User: What is the target, and where does the binder sit?

Advisor: It is a DUF3572 domain-containing protein from an unclassified Loktanella, possibly just one domain of it. The binder, a nanobody, meets a mostly helical site involving target residues E4 to V18, M38 to A42 and C66 to H71. All structures and outcomes here are computational estimates, not measurements.

User: Here is the target: MTPEYAEIIALQALAHVVADQDLSAAFMGPNGLSAGDMRAGATDPAFLAALLEFLCQRDDWVMAFCDAHGHAYEVPMQARYSLPGNEEVSWT

And the starting nanobody, numbered sequentially rather than by an antibody scheme: EVQLQASGGGLVQAGGSLRLSCAASRSLLSIILMGWYRQAPGKQRELVASIDSDDTKQYPDSVKGRFAISRDNAENTVYLQMNSLKPEDTAVYYCNTIDRDLRQFWGQGTQVTVSS

Predicted complex (target, then binder):
Amino acid sequence: MTPEYAEIIALQALAHVVADQDLSAAFMGPNGLSAGDMRAGATDPAFLAALLEFLCQRDDWVMAFCDAHGHAYEVPMQARYSLPGNEEVSWT
Amino acid sequence: EVQLQASGGGLVQAGGSLRLSCAASRSLLSIILMGWYRQAPGKQRELVASIDSDDTKQYPDSVKGRFAISRDNAENTVYLQMNSLKPEDTAVYYCNTIDRDLRQFWGQGTQVTVSS
């Protein structure tokens, strides 16, 4: 998928995580993140990639997101590796 | 809070066109992502168009070249122009927004029915 489409998927995932108290606590707590950090992350490809990687840690999280937004279950991981600059990082 | 009002659906013959409108209760300048989704009976909801605050637009292959998303910030309205409609485009169409605080809002659906 294109980097622009991957960014759209990532923004949907970010909003999905923010809206779910269990997901937001699981992502934000261990990383020391504030609501402000989440908003700033919306324009940061590395942050969005980390969010998608977090979401993809569990099949039930991926399925809930994809069912809510009408995506095939492989889409969040494809987006993770299609974001700008992440292809080189994921190999190292 | 953002309220979204979708309209413009209806019955149309295959090959026809429709234009959907999604009026927002707040300024579109506070919105970072807007999208149109559709859901047919017994099927999962699917994204058919999106537009971000920079006017970057995306479409799945199933509608690319037939559907066009646009927005009018003065009217706080997002549009979906649907051309060359097919019976498989029959669905309830929903608009969706994500605001700067990362809150997601869904509009009420508008029915689109394409007869063969």

Does changing the binder's I to M at position 98, with Q to Y at position 104, weaken or strengthen its grip?

Advisor: It weakens the predicted grip. In CDR3, I98 lies against target Q12 and A15, and Q104 hydrogen-bonds to target H69. The variant cannot be placed reliably, so neither mutation can be singled out.

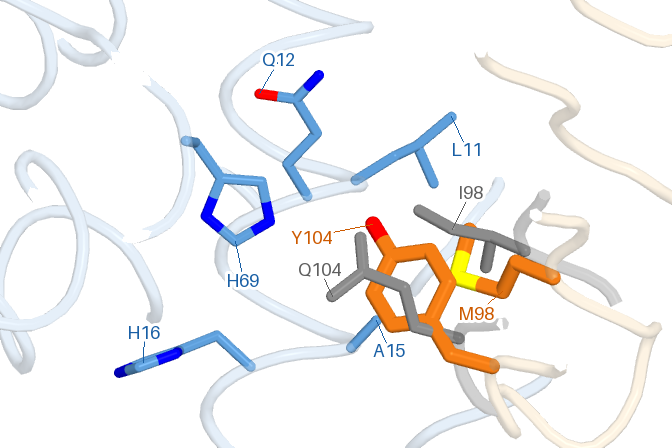
I to M at position 98 and Q to Y at position 104 near target Q12, A15 and H69, with old side chains gray, new ones orange and target residues blue. Only one of the repeated predictions is pictured each time, with dashes for its possible hydrogen bonds; some don't hold up in repeat predictions, and the text doesn't count them.

User: Is Q to W at position 58, with Q to E at position 104, worth pursuing?

Advisor: Yes, predicted binding is far better, and this becomes the working design. In CDR2, Q58 touches target E4, Y5 and I8, while W58 settles on Y5 and I8, plausible partners for a large aromatic ring. E104 keeps the hydrogen bond to target H69 and also rests against it. Either mutation could account for the gain.

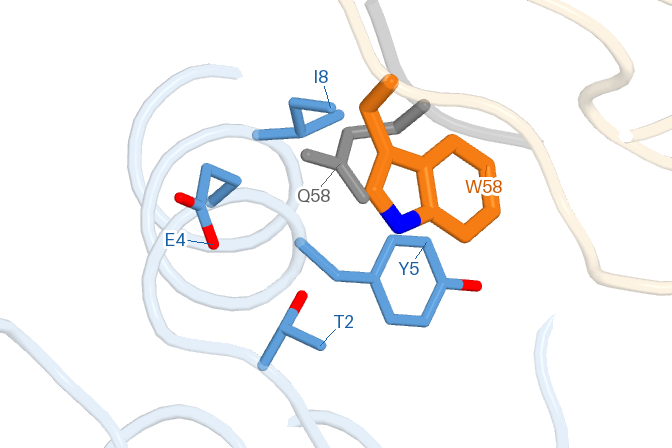
Q to W at position 58, near target T2, E4, Y5 and I8.

User: True or false: S to F at position 50 loosens binding relative to the working design.

Advisor: True, as modelled. Both side chains at this CDR2 position touch target I8, but binder R45 loses its hydrogen bond to the backbone of target A68. The ring may fit awkwardly in these surroundings.

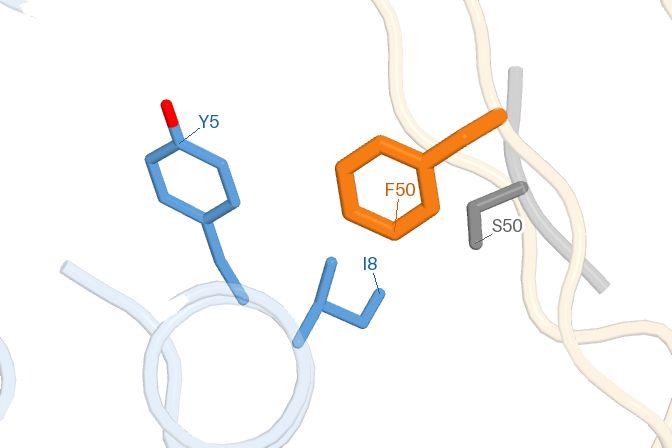
S to F at position 50, near target Y5 and I8.

User: If the working design acquires W to E at position 58, which way does binding move?

Advisor: Downward, by prediction. Glutamate still reaches target Y5 and I8, but a smaller, charged side chain probably covers them less well.

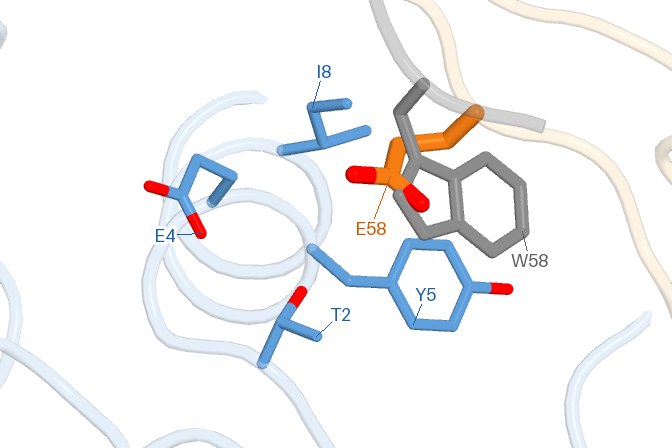
W to E at position 58, near target E4, Y5 and I8.

User: How does L to Y at position 102 alter recognition of the target?

Advisor: Predicted recognition worsens sharply. L102, in CDR3, nestles among target L14, V18, M38 and R39. Tyrosine loses M38, adds A15 and A42, and hydrogen-bonds to the R39 backbone. Despite those additions, it may be too bulky and polar for this largely greasy pocket.

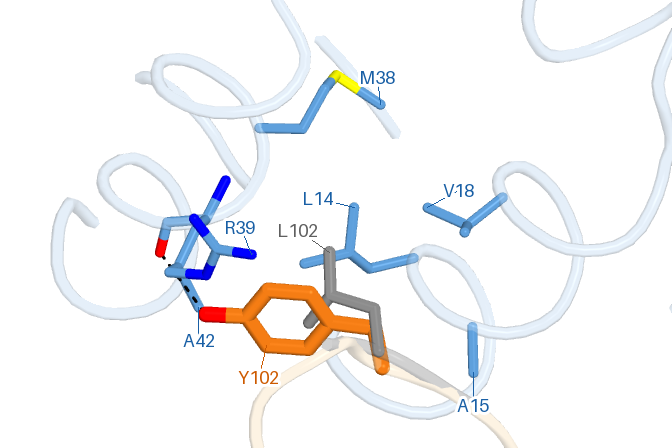
L to Y at position 102, near target L14, V18, M38 and R39.

User: What is your best estimate for W to N at position 58?

Advisor: It weakens binding, by this estimate. Asparagine keeps target I8 but loses Y5, which binder L47 now touches. With the glutamate result, this suggests the position prefers a broad hydrophobic surface.

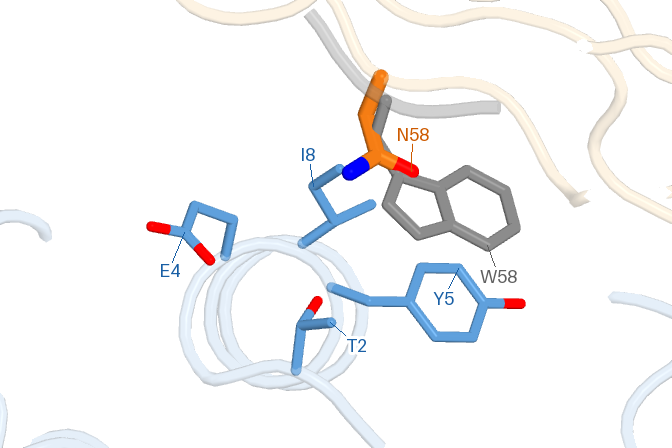
W to N at position 58, near target Y5 and I8.

User: Does L to I at position 102 weaken or strengthen the grip?

Advisor: Neither: the predicted grip is essentially unchanged, so leucine stays. Isoleucine trades target M38 for A15 while keeping L14, V18 and R39. Similar size and greasiness probably make it an adequate substitute.

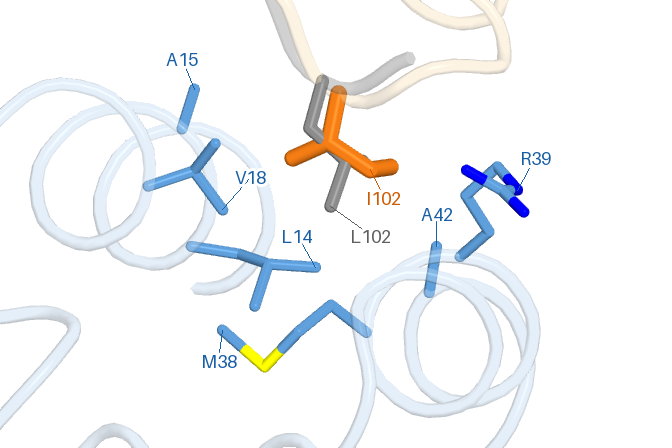
L to I at position 102, near target L14, A15, V18, M38 and R39.

User: Is L to Q at position 33 worth pursuing?

Advisor: Not for binding, which is predicted to stay about level. Glutamine touches target I8 and L11 as this CDR1 leucine does, so the spot seems to tolerate polarity. Binder I32 gains contact with L11, and R45 loses its bond to target A68.

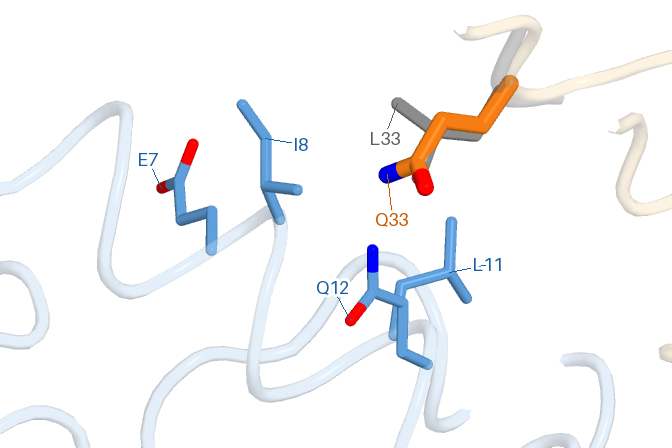
L to Q at position 33, near target I8 and L11.

User: True or false: E to G at position 104 loosens binding.

Advisor: True, in the prediction. Lacking a side chain, glycine gives up both the hydrogen bond and the packing with target H69, the likely cause.

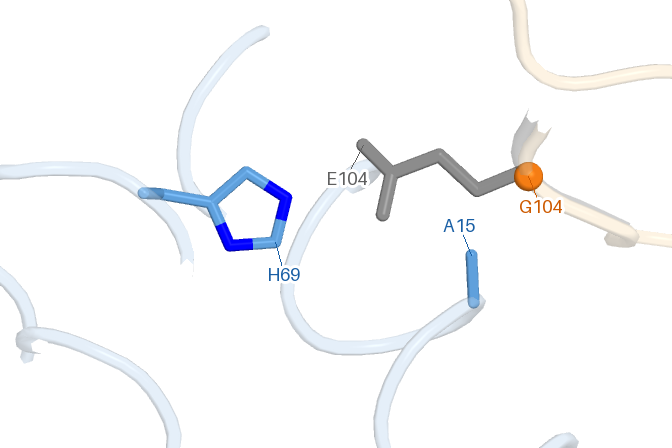
E to G at position 104, near target A15 and H69.

User: Suppose the working design takes T to I at position 56. Where does binding go?

Advisor: Probably nowhere; the computed result is about flat. Either residue only grazes target E4, so extra hydrophobicity at this CDR2 position seems to have little to act on.

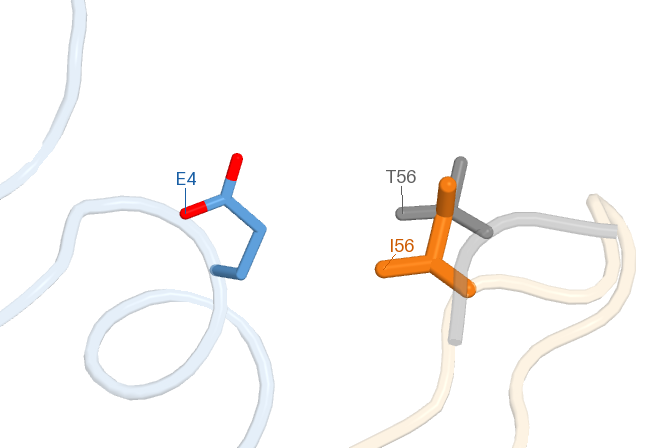
T to I at position 56, near target E4.

User: How does E to A at position 104 affect recognition?

Advisor: It worsens in the model. Alanine lets go of target H69 and merely brushes A15. Binder Y37 picks up contact with H69, apparently without compensating. Like glycine, alanine points to the value of a polar side chain that reaches the histidine.

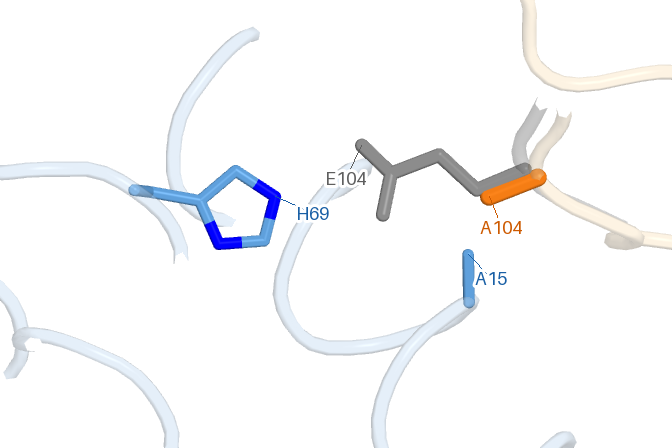
E to A at position 104, near target A15 and H69.

User: By your estimate, does D to L at position 52 strengthen, weaken or preserve binding?

Advisor: It strengthens predicted binding and joins the working design. D52, in CDR2, has no lasting target contact, whereas leucine lies against target E7 and I8. Binder Y37 also gains contact with target H69. The benefit may come from added packing and from removing a negative charge near the acidic E7.

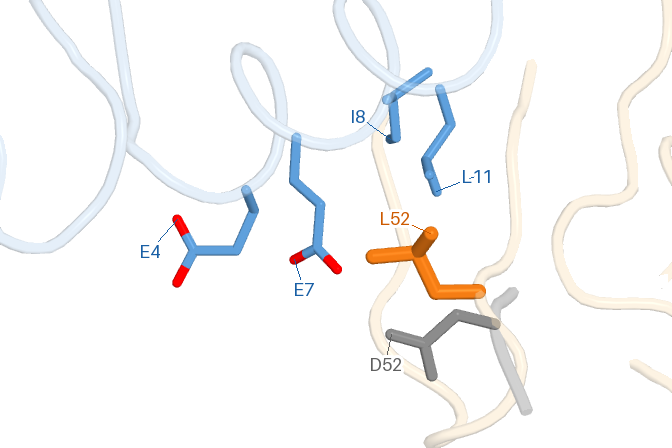
D to L at position 52, near target E7 and I8.

User: What does L to F at position 102 do to the grip?

Advisor: The modelled grip weakens. Phenylalanine keeps all of leucine's partners and adds target A15 and A42, so touching more residues need not mean fitting better. As it lacks tyrosine's hydroxyl, the ring itself seems unwelcome.

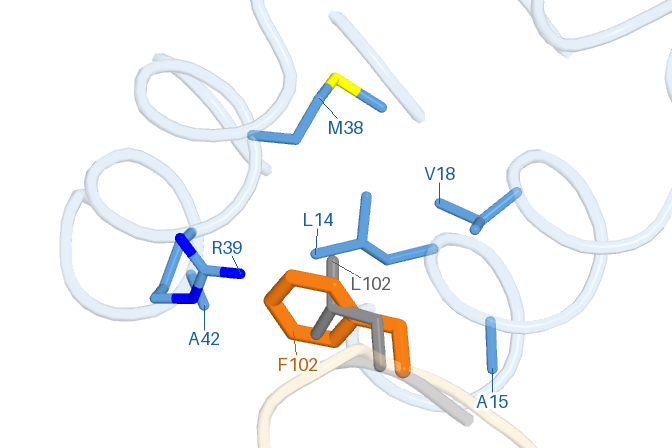
L to F at position 102, near target L14, A15, V18, M38, R39 and A42.

User: Is D to E at position 101 worth pursuing?

Advisor: Not for predicted binding, which hardly moves. This CDR3 aspartate only skims target R39, while the longer glutamate forms a salt bridge with it. The cost of shedding water may offset that attraction.

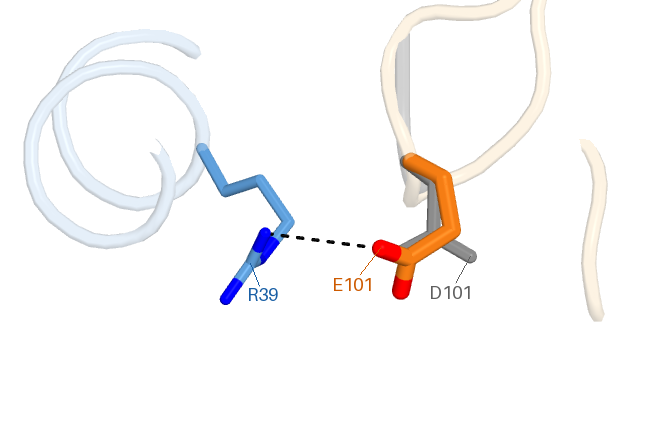
D to E at position 101, near target R39.

User: True or false: with L52 present, S to F at position 50 loosens binding.

Advisor: False; predicted binding is tighter, and the working design takes F50. Like serine, it touches target I8, which binder L52 now releases. Binder Y37 gains a hydrogen bond to the target H69 backbone, and W58 reaches target E4. The same mutation scored poorly alongside D52, so its effect appears to depend on that neighbour, perhaps because leucine gives the ring greasier surroundings.

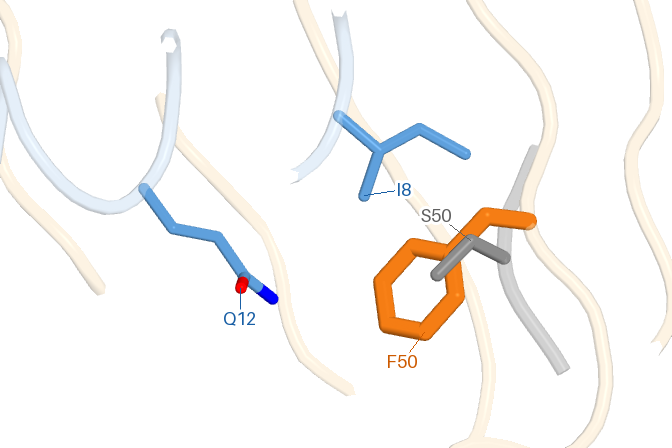
S to F at position 50, near target I8 and Q12.

User: If the working design acquires L to R at position 102, which way does binding move?

Advisor: Steeply downward, by prediction. No dependable bound arrangement emerges, so the new contacts are unknown. Plausibly, a long, positive side chain suits neither leucine's hydrophobic pocket nor the nearby target R39.

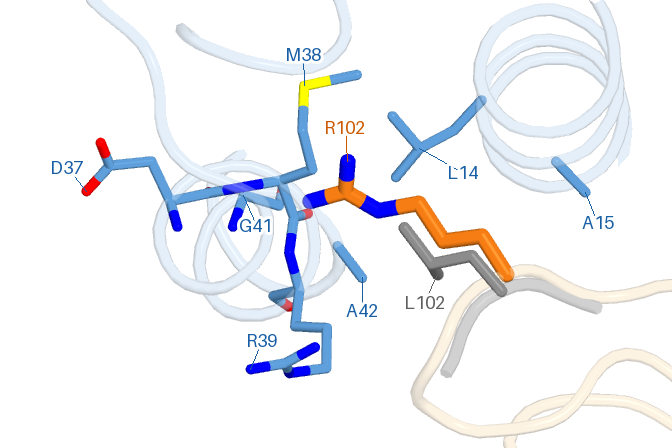
L to R at position 102, overlaid on the earlier design's pose, near target L14, M38 and R39.

User: Which design is best overall?

Advisor: The one with F50, L52, W58 and E104. It is predicted to bind far better than the start, with a confidently modelled interface.

Its sequence is: EVQLQASGGGLVQAGGSLRLSCAASRSLLSIILMGWYRQAPGKQRELVAFILSDDTKWYPDSVKGRFAISRDNAENTVYLQMNSLKPEDTAVYYCNTIDRDLREFWGQGTQVTVSS

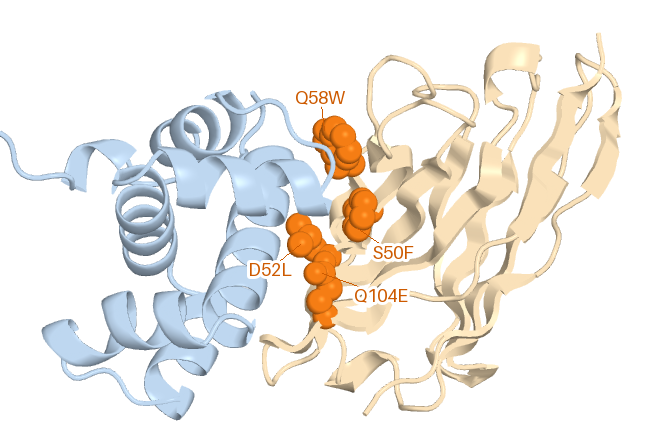
The final complex, with the target pale blue, the binder pale orange and side chains that differ from the start as orange spheres.

User: What does this target want from a binder?

Advisor: The predictions favor hydrophobic cover from CDR2 over target Y5, E7 and I8: tryptophan at position 58, leucine at 52, and phenylalanine at 50 once L52 is present. In CDR3, they favor leucine or isoleucine at 102 for the pocket around target L14 and V18, and a hydrogen-bonding side chain such as glutamate at 104 for target H69. Binder Y37 and I98 also contact target Q12, though neither is tested alone. The mutations at 33, 56 and 101 make little difference. The predictions argue against aromatic rings or arginine at 102, smaller polar residues at 58, glycine or alanine at 104, F50 alongside D52, and M98 paired with Y104.